Substitutions in an antibody Fv against dihydroneopterin aldolase

A leucine at the end of a short helix marks this site on 7,8-dihydroneopterin aldolase from Chitinophagaceae. An isoleucine sits beside it, and a run of glutamates lies earlier in the same helix.

Target sequence: MFVIQLNNLEFFAHHGIHEEERILGNSFIVNLSCSLKTYVDGVNKIEETVNYVSVYDIVKKRMAIPTPLLETVAKEIADEIAESDKRIQRIAVSIEKKGPPVAGMQGSVAVQYLKGF

Starting Fv: VH: QVQLVQSGAEVKKPGASVKVSCKASGYTFTDGLMNWVRQATGQGLEWMGWMATKPGRIGYAQKFQGRVTMTRNTSISTAYMELSSLRSEDTAVYYCARAYWVETEGGPIMKQVWGQGTTVTVSS VL: QSVLTQPPSVSAAPGQKVTISCSGSSSNISSMFVYWYQQLPGTAPKLLIYSDDERASGIPDRFSGSKSGTSATLGITGLQTGDEADYYCGTYDTSLGFAGVFGGGTKLTVL

In silico complex, binder last:
């Protein structure tokens, strides 16, 4: 089994349930892992591995669309990645919002979506 | 076509208050972020505050905290900015500006519309 | 004294390229989206660039925005005499409760 990881992808994006968040924007960190199904003959050819450039483009494109809930973004990223490559068995998508606008809160808020687990 | 139409010019004495209105036309005043910005003659832009329409959250510039009040009346699509205890250095053009998202075939885009400006002159 | 620093003026000939810088800090430019505005003489400002590098509706592709670290840049290619204006960068500052901040403005002259 191969696991392809895209780590600490940084985005500025307009996600949030409050209107000012969707105009002001915020910083986000995306972490992603994809697990491939095992073939009997193994994976020896370049076309048999996950194209992480294509996976990154899916993430980048979806993060550019302002969305109230991070749960929606994470799920739709996972769904689109699964659609793009049917060999993928499991997908984990984590989206972290840096500096949440909650009075007195020091830290971050994150959601994680697990597909195929 | 979206427009923001502001109230007319005002002449005030030091110590008075001014209330500038900003009326939206061509859309429902239920979303977006309204900013108030002023500009003294020959000077740069100075941010005064923002107000979210829903649920009406507000951020004031610290310089104006205690003197500025931003309100809205959504039923007539009008935002207001009131500045009290006026001084001669408050003489400026005052702008409202609204930022909001619009769905297009190529995905959502941000639009921003500015009012025409309201000249406030504070003199003795 | 503006929170964001811009050069007071820049100039170039028609058809040439110019860049306008905007220097800030980790609490504003590095953490929040940058906006660019054009203000023609006697008019209200107009949005040119939002979200660091996105052109507003109707803005030609010879206007571009970019950001690196605590600095943002507006680029203008193919300069036209109608581009003579004041240009402002703007953003929000997390250390000031998401208060808006502007640069001092840059006067562009097309010679």
């Amino acid at each position: 089994m191969f696991v392809i990881q895209l780590n600490n992808l940084e985005f500025f994006a307009h996600h949030g349930i409050h209107e000012e968040e969707r105009i002001l924007g915020n910083s986000f960190i995306v972490n992603l892992s994809c697990s491939l199904k095992t073939y009997v003959d193994g994976v020896n050819k370049i076309e048999e591995t996950v194209n992480y450039v294509s996976v990154y483009d899916i993430v980048k494109k979806r993060m550019a669309i302002p969305t109230p809930l991070l749960e929606t973004v994470a799920k739709e990223i996972a769904d689109e990645i699964a659609e793009s490559d049917k060999r993928i068995q499991r997908i984990a998508v984590s989206i972290e919002k840096k500096g949440p606008p909650v009075a007195g809160m020091q830290g971050s808020v994150a959601v994680q979506y697990l597909k195929g687990f | 076509q979206v427009q923001l139409v502001q109230s007319g010019a005002e002449v005030k004495k030091p110590g008075a208050s001014v209330k500038v209105s900003c009326k939206a036309s061509g859309y429902t005043f239920t979303d977006g972020l309204m900013n108030w910005v002023r500009q003294a003659t020959g000077q740069g832009l100075e941010w005064m505050g923002w107000m979210a329409t829903k649920p009406g959250r507000i951020g004031y510039a610290q310089k104006f905290q205690g003197r500025v009040t931003m309100t809205r009346n959504t039923s007539i699509s009008t935002a207001y900015m009131e500045l009290s205890s006026l001084r001669s250095e408050d003489t400026a053009v005052y702008y409202c500006a609204r930022a909001y998202w619009v769905e297009t075939e190529g995905g959502p885009i941000m639009k921003q519309v500015w009012g025409q400006g309201t000249t406030v002159t504070v003199s003795s | 004294q503006s929170v964001l620093t811009q050069p007071p003026s820049v100039s170039a000939a028609p058809g040439q390229k110019v860049t306008i810088s905007c220097s800030g800090s980790s609490s504003n430019i590095s953490s929040m989206f940058v906006y660019w505005y054009q203000q023609l003489p006697g008019t209200a400002p107009k949005l040119l660039i939002y979200s660091d590098d996105e052109r507003a509706s109707g803005i030609p592709d010879r206007f571009s925005g970019s950001k690196s670290g605590t600095s943002a840049t507006l680029g203008i290619t193919g300069l036209q005499t109608g581009d003579e204006a004041d240009y402002y960068c703007g953003t929000y500052d997390t250390s000031l409760g998401f208060a808006g901040v502007f640069g001092g403005g840059t006067k562009l002259t097309v010679l």

Nothing here is measured in a laboratory: the structures are computed, and so is every outcome. Numbering runs sequentially along each chain and follows no antibody scheme. Binder residues are marked heavy or light, and all others belong to the target. Each variant is compared with the reference, the best design so far, which at first is the starting Fv.

1. Problem: Is binding preserved, improved, or reduced following heavy W101->N and light F33->L? Solution: Greatly reduced, in the prediction. In the reference, heavy W101 in CDR-H3 lies against H14 and P66 and hydrogen-bonds to the R22 backbone, while light F33 in CDR-L1 covers F12, A13, H14 and G25. The variant cannot be placed reliably. Losing both aromatic surfaces probably removes too much packing, though their shares cannot be separated.

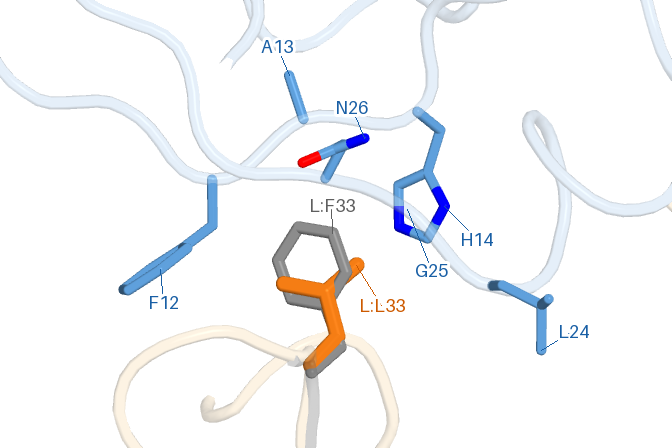
Light F33->L laid onto the reference pose near target F12, H14 and G25, with the old side chain gray, the new one orange and target residues blue. Throughout, dashed lines are the polar contacts of just the one model drawn; the discussion ignores those that don't recur across predictions.

2. Problem: Is complex formation favoured or disfavoured by heavy A99->Y? Solution: Disfavoured, as modelled. This small CDR-H3 alanine rests against I23, and with tyrosine no dependable pose emerges. The ring may be too bulky for the space.

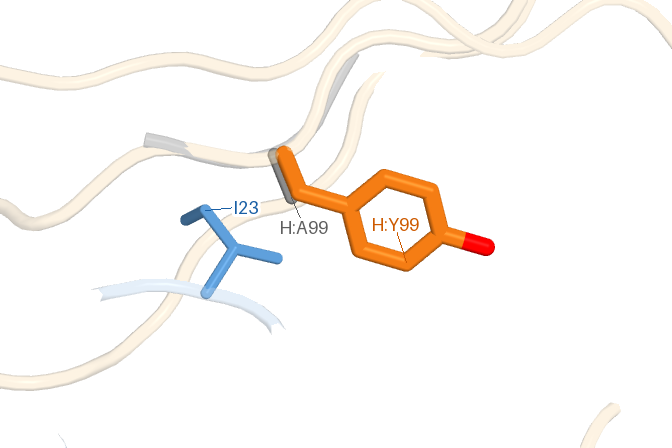
Heavy A99->Y beside target I23.

3. Problem: How would you describe the impact of heavy P55->S on binding? Solution: Positive, by prediction. Proline at this CDR-H2 position makes no lasting contact, whereas serine hydrogen-bonds to E19 through both backbone and side chain. Serine has an amide hydrogen and a hydroxyl that proline lacks, and such donors should suit a carboxylate. This variant becomes the reference.

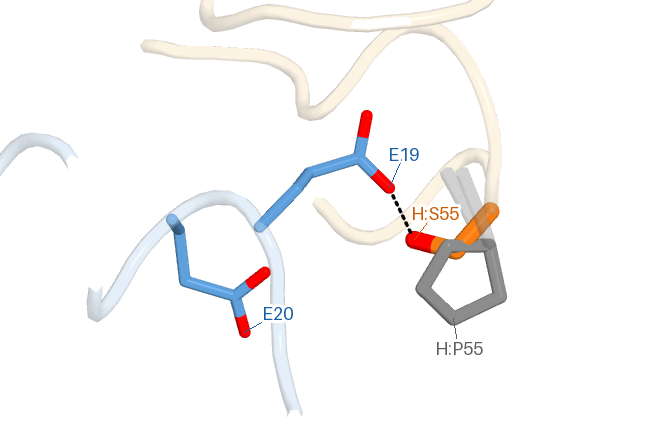
Heavy P55->S with target E19 and E20.

4. Problem: Is binding preserved, improved, or reduced following heavy W101->F and light M32->T? Solution: Predicted binding is reduced. Phenylalanine meets H14 and I23, but gives up P66 and cannot donate tryptophan's hydrogen bond to R22. In CDR-L1, threonine only grazes F12 and G25, where methionine leaned on L24. New light-chain contacts with target S27, G99 and P101 apparently fail to compensate, and either substitution could be responsible.

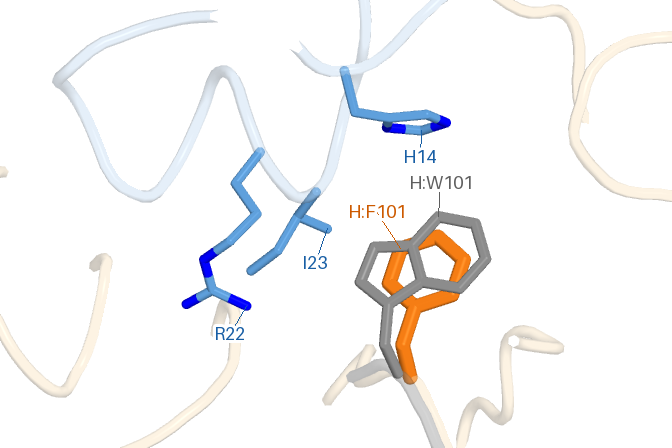
Heavy W101->F near target H14, R22 and I23, with the old binder laid onto the new pose.

5. Problem: Is complex formation favoured or disfavoured by light S30->G? Solution: Neither; modelled formation is about the same. Serine and glycine alike merely brush F12 from CDR-L1, so the hydroxyl seems to contribute little. The reference stands.

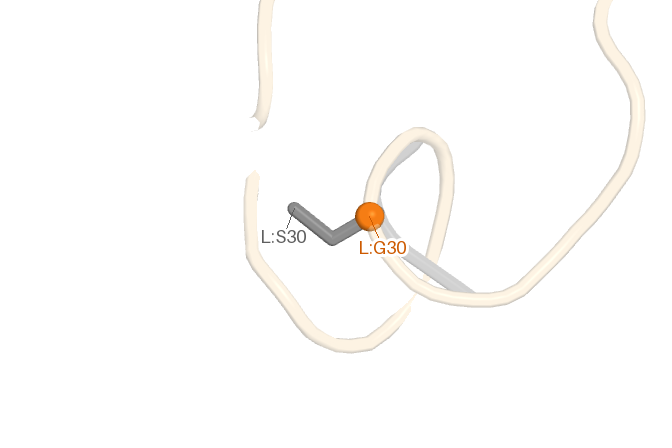
Light S30->G, with no target residue near enough to draw.

6. Problem: How would you describe the impact of heavy R57->L and light S31->K? Solution: Negligible, as computed. Heavy R57 in CDR-H2 lies against H18 and forms a salt bridge with E20. Leucine loses both interactions but still touches E20 and reaches V102. Light K31 stays peripheral, like the serine before it. Hydrogen bonds to E19 disappear, but so does a close approach between E19 and the like-charged heavy D31, so gains and losses may cancel. Neither substitution is kept.

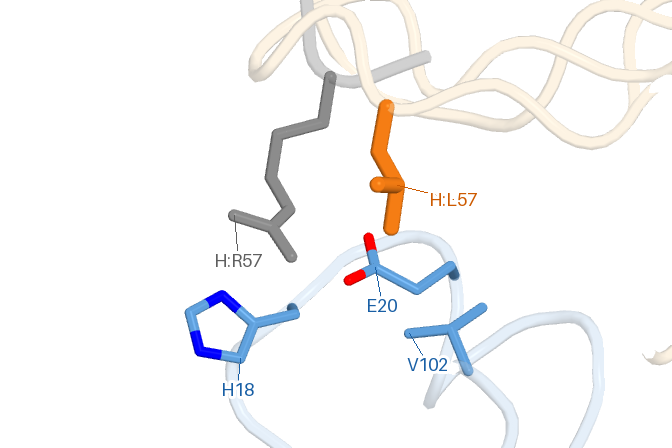
Heavy R57->L among target H18, E20 and V102.

7. Problem: Is binding preserved, improved, or reduced following heavy M110->L and light F98->Y? Solution: Preserved, the prediction says. At heavy 110 in CDR-H3, both side chains only skim I23. In CDR-L3, tyrosine settles against L24 and P101, where phenylalanine hardly reached L24. The added packing brings no clear benefit in this pairing, and the reference is unchanged.

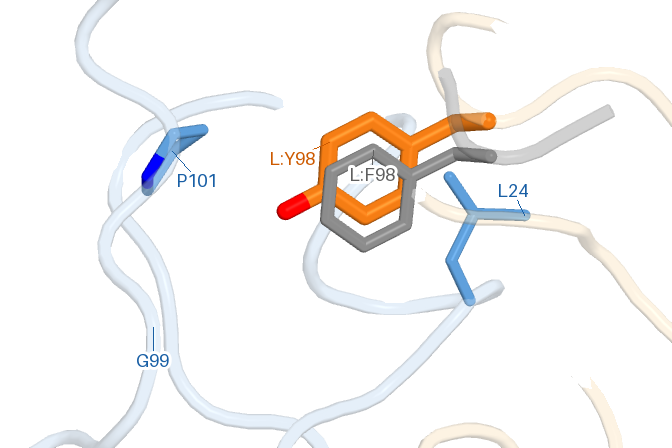
Light F98->Y with target L24, G99 and P101.

8. Problem: Is complex formation favoured or disfavoured by light Y92->P? Solution: Disfavoured, in the model. Both residues contact L24 from CDR-L3, but light M32 now loses L24 and heavy G32 loses its backbone hydrogen bond to E19. Proline's constrained backbone and smaller surface may disturb how the neighbouring loops sit.

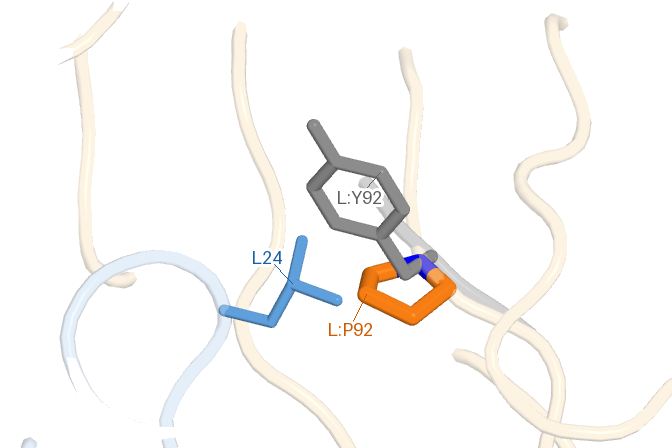
Light Y92->P beside target L24.

9. Problem: How would you describe the impact of heavy A52->S and light G97->N? Solution: Strongly negative, by prediction. Heavy A52 in CDR-H2 sits against E19, while light G97 in CDR-L3 has no consistent contact. The variant yields no trustworthy pose. A hydroxyl might crowd the first position, or the second might need glycine's flexibility, but the contacts cannot decide.

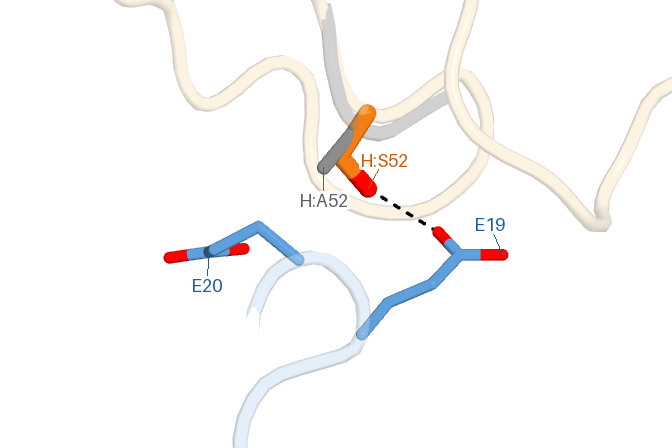
Heavy A52->S near target E19 and E20.

10. Problem: Is binding preserved, improved, or reduced following heavy L33->D and light M32->G? Solution: Sharply reduced, as modelled. Heavy L33 in CDR-H1 nestles against E20, I23 and L24, and light M32 also touches L24. With both replaced, no convincing complex forms. Aspartate would put negative charge beside a glutamate and two hydrophobic residues, while glycine removes a side chain altogether; either could be costly.

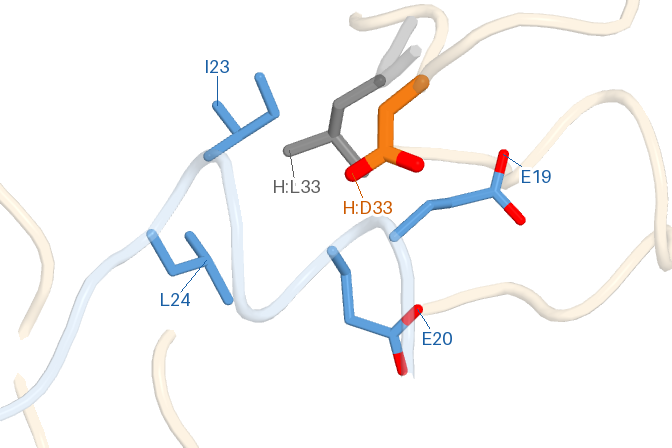
Heavy L33->D laid onto the reference pose, with target E19, E20, I23 and L24.

11. Problem: Is complex formation favoured or disfavoured by heavy A99->E and light F98->Y? Solution: Strongly favoured, in the prediction. The pose shifts. Heavy E99 only grazes I23 and L24, where alanine rested on I23. Light Y98, replacing a ring that scarcely met L24, lies against E21 and L24 and hydrogen-bonds to N26. Light S31 pairs backbone to backbone with target S27 and meets K98, and light M32 gains G25, while heavy-chain contacts with E19, L24 and I65 are lost. Since the same tyrosine brings no gain in variant 7, the glutamate may help seat the Fv where the hydroxyl is useful, but neither substitution is tested alone. Both enter the reference.

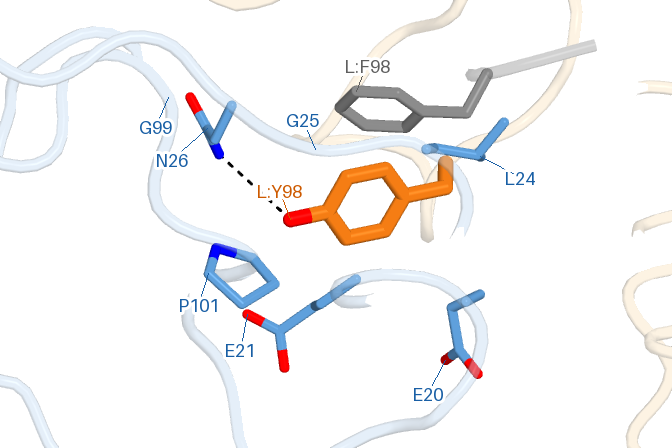
Light F98->Y among target E21, L24, N26 and P101.

12. Problem: How would you describe the impact of heavy W101->F alone? Solution: Negligible, as computed. Tryptophan now touches H14 and I23. Phenylalanine retains H14, and heavy S55 loses its backbone bond to E19. A smaller aromatic ring seems sufficient here. That casts suspicion on light M32->T in variant 4, although the reference there is different. Tryptophan stays.

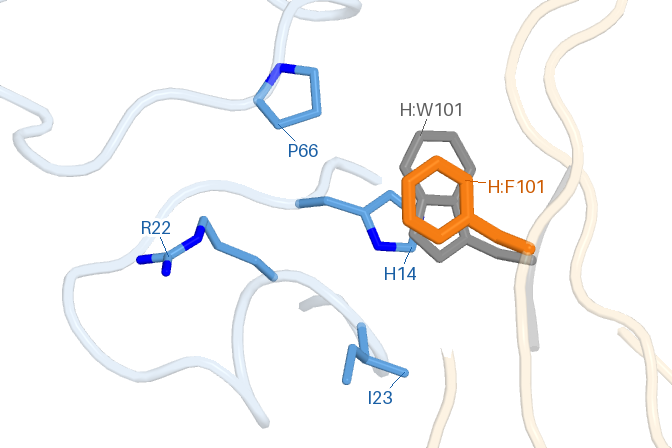
Heavy W101->F with target H14, R22, I23 and P66.

13. Problem: Is binding preserved, improved, or reduced following heavy W50->Y and heavy E105->Q? Solution: Predicted binding is greatly reduced. Tyrosine in CDR-H2 contacts E20 as tryptophan does, and heavy 105 in CDR-H3 has no stable contact either way. The losses appear across the interface, where light S31 releases target S27 and K98, and light M32 releases G25. The larger ring may support the Fv's orientation, but an effect of the charge change cannot be excluded.

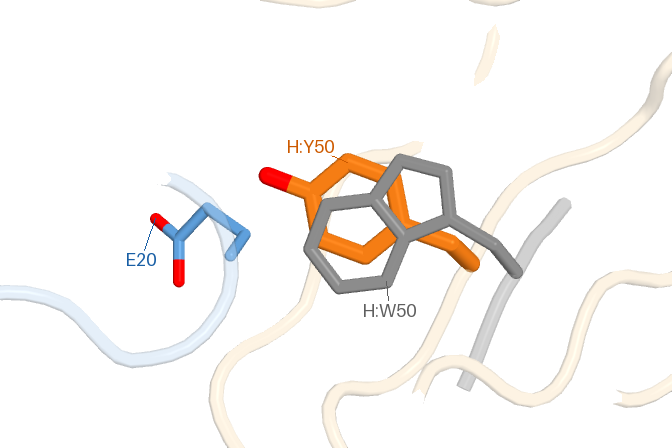
Heavy W50->Y beside target E20.

14. Problem: Is complex formation favoured or disfavoured by heavy G32->A and light S30->G? Solution: Favoured, as modelled. Heavy 32 in CDR-H1 still just brushes I23, and light 30 keeps its backbone hydrogen bond to K98, so local contacts explain little. Elsewhere, heavy W101 gains a hydrogen bond to H14, perhaps through a small loop adjustment. Light S30->G is neutral in variant 5, but that precedes the pose shift, so the alanine cannot take sole credit. Both are kept.

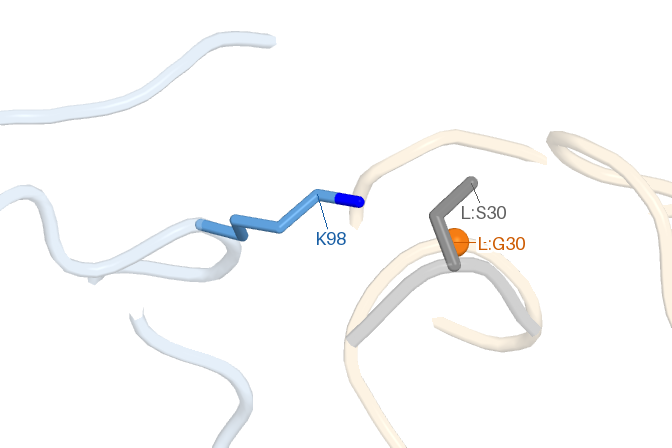
Light S30->G beside target K98.

Variant 14 is the best overall and is predicted to bind far better than the start, with a confidently modelled interface. It carries heavy G32->A, heavy P55->S, heavy A99->E, light S30->G and light F98->Y.

Final Fv: VH: QVQLVQSGAEVKKPGASVKVSCKASGYTFTDALMNWVRQATGQGLEWMGWMATKSGRIGYAQKFQGRVTMTRNTSISTAYMELSSLRSEDTAVYYCAREYWVETEGGPIMKQVWGQGTTVTVSS VL: QSVLTQPPSVSAAPGQKVTISCSGSSSNIGSMFVYWYQQLPGTAPKLLIYSDDERASGIPDRFSGSKSGTSATLGITGLQTGDEADYYCGTYDTSLGYAGVFGGGTKLTVL

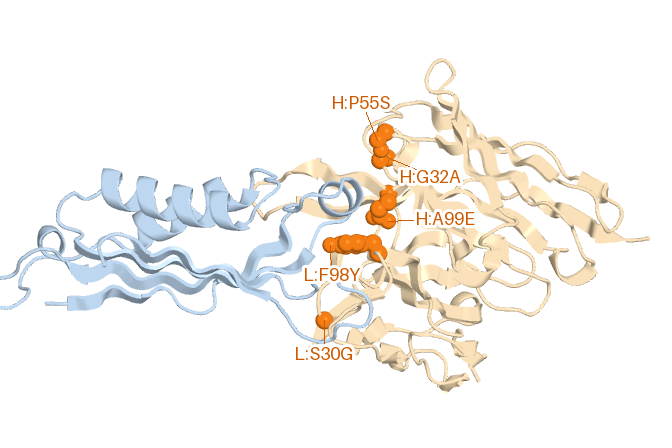
The whole final complex, with the target pale blue, the binder pale orange and side chains that differ from the start as orange spheres.

What, then, does this target want? The predictions favour hydrophobic cover for I23 and L24, supplied by heavy L33, light M32 and light Y92, with an aromatic ring at heavy 101 against H14 and light F33 against F12. Along the acidic stretch, they favour a small hydrogen-bond donor at heavy 55 for E19, with heavy A52 and heavy W50 retained; the heavy R57 salt bridge appears replaceable. They also favour heavy E99 together with light Y98, in a pose where the tyrosine bonds to N26 and CDR-L1 pairs with the backbone of target S27.

The predictions argue against a bulky ring at heavy 99 and proline at light 92. On the evidence of paired substitutions, they also discourage stripping aromatic or hydrophobic side chains from the binder positions around H14, I23 and L24, and they counsel caution even with mild-looking changes at heavy 50, heavy 52, heavy 105 and light 97.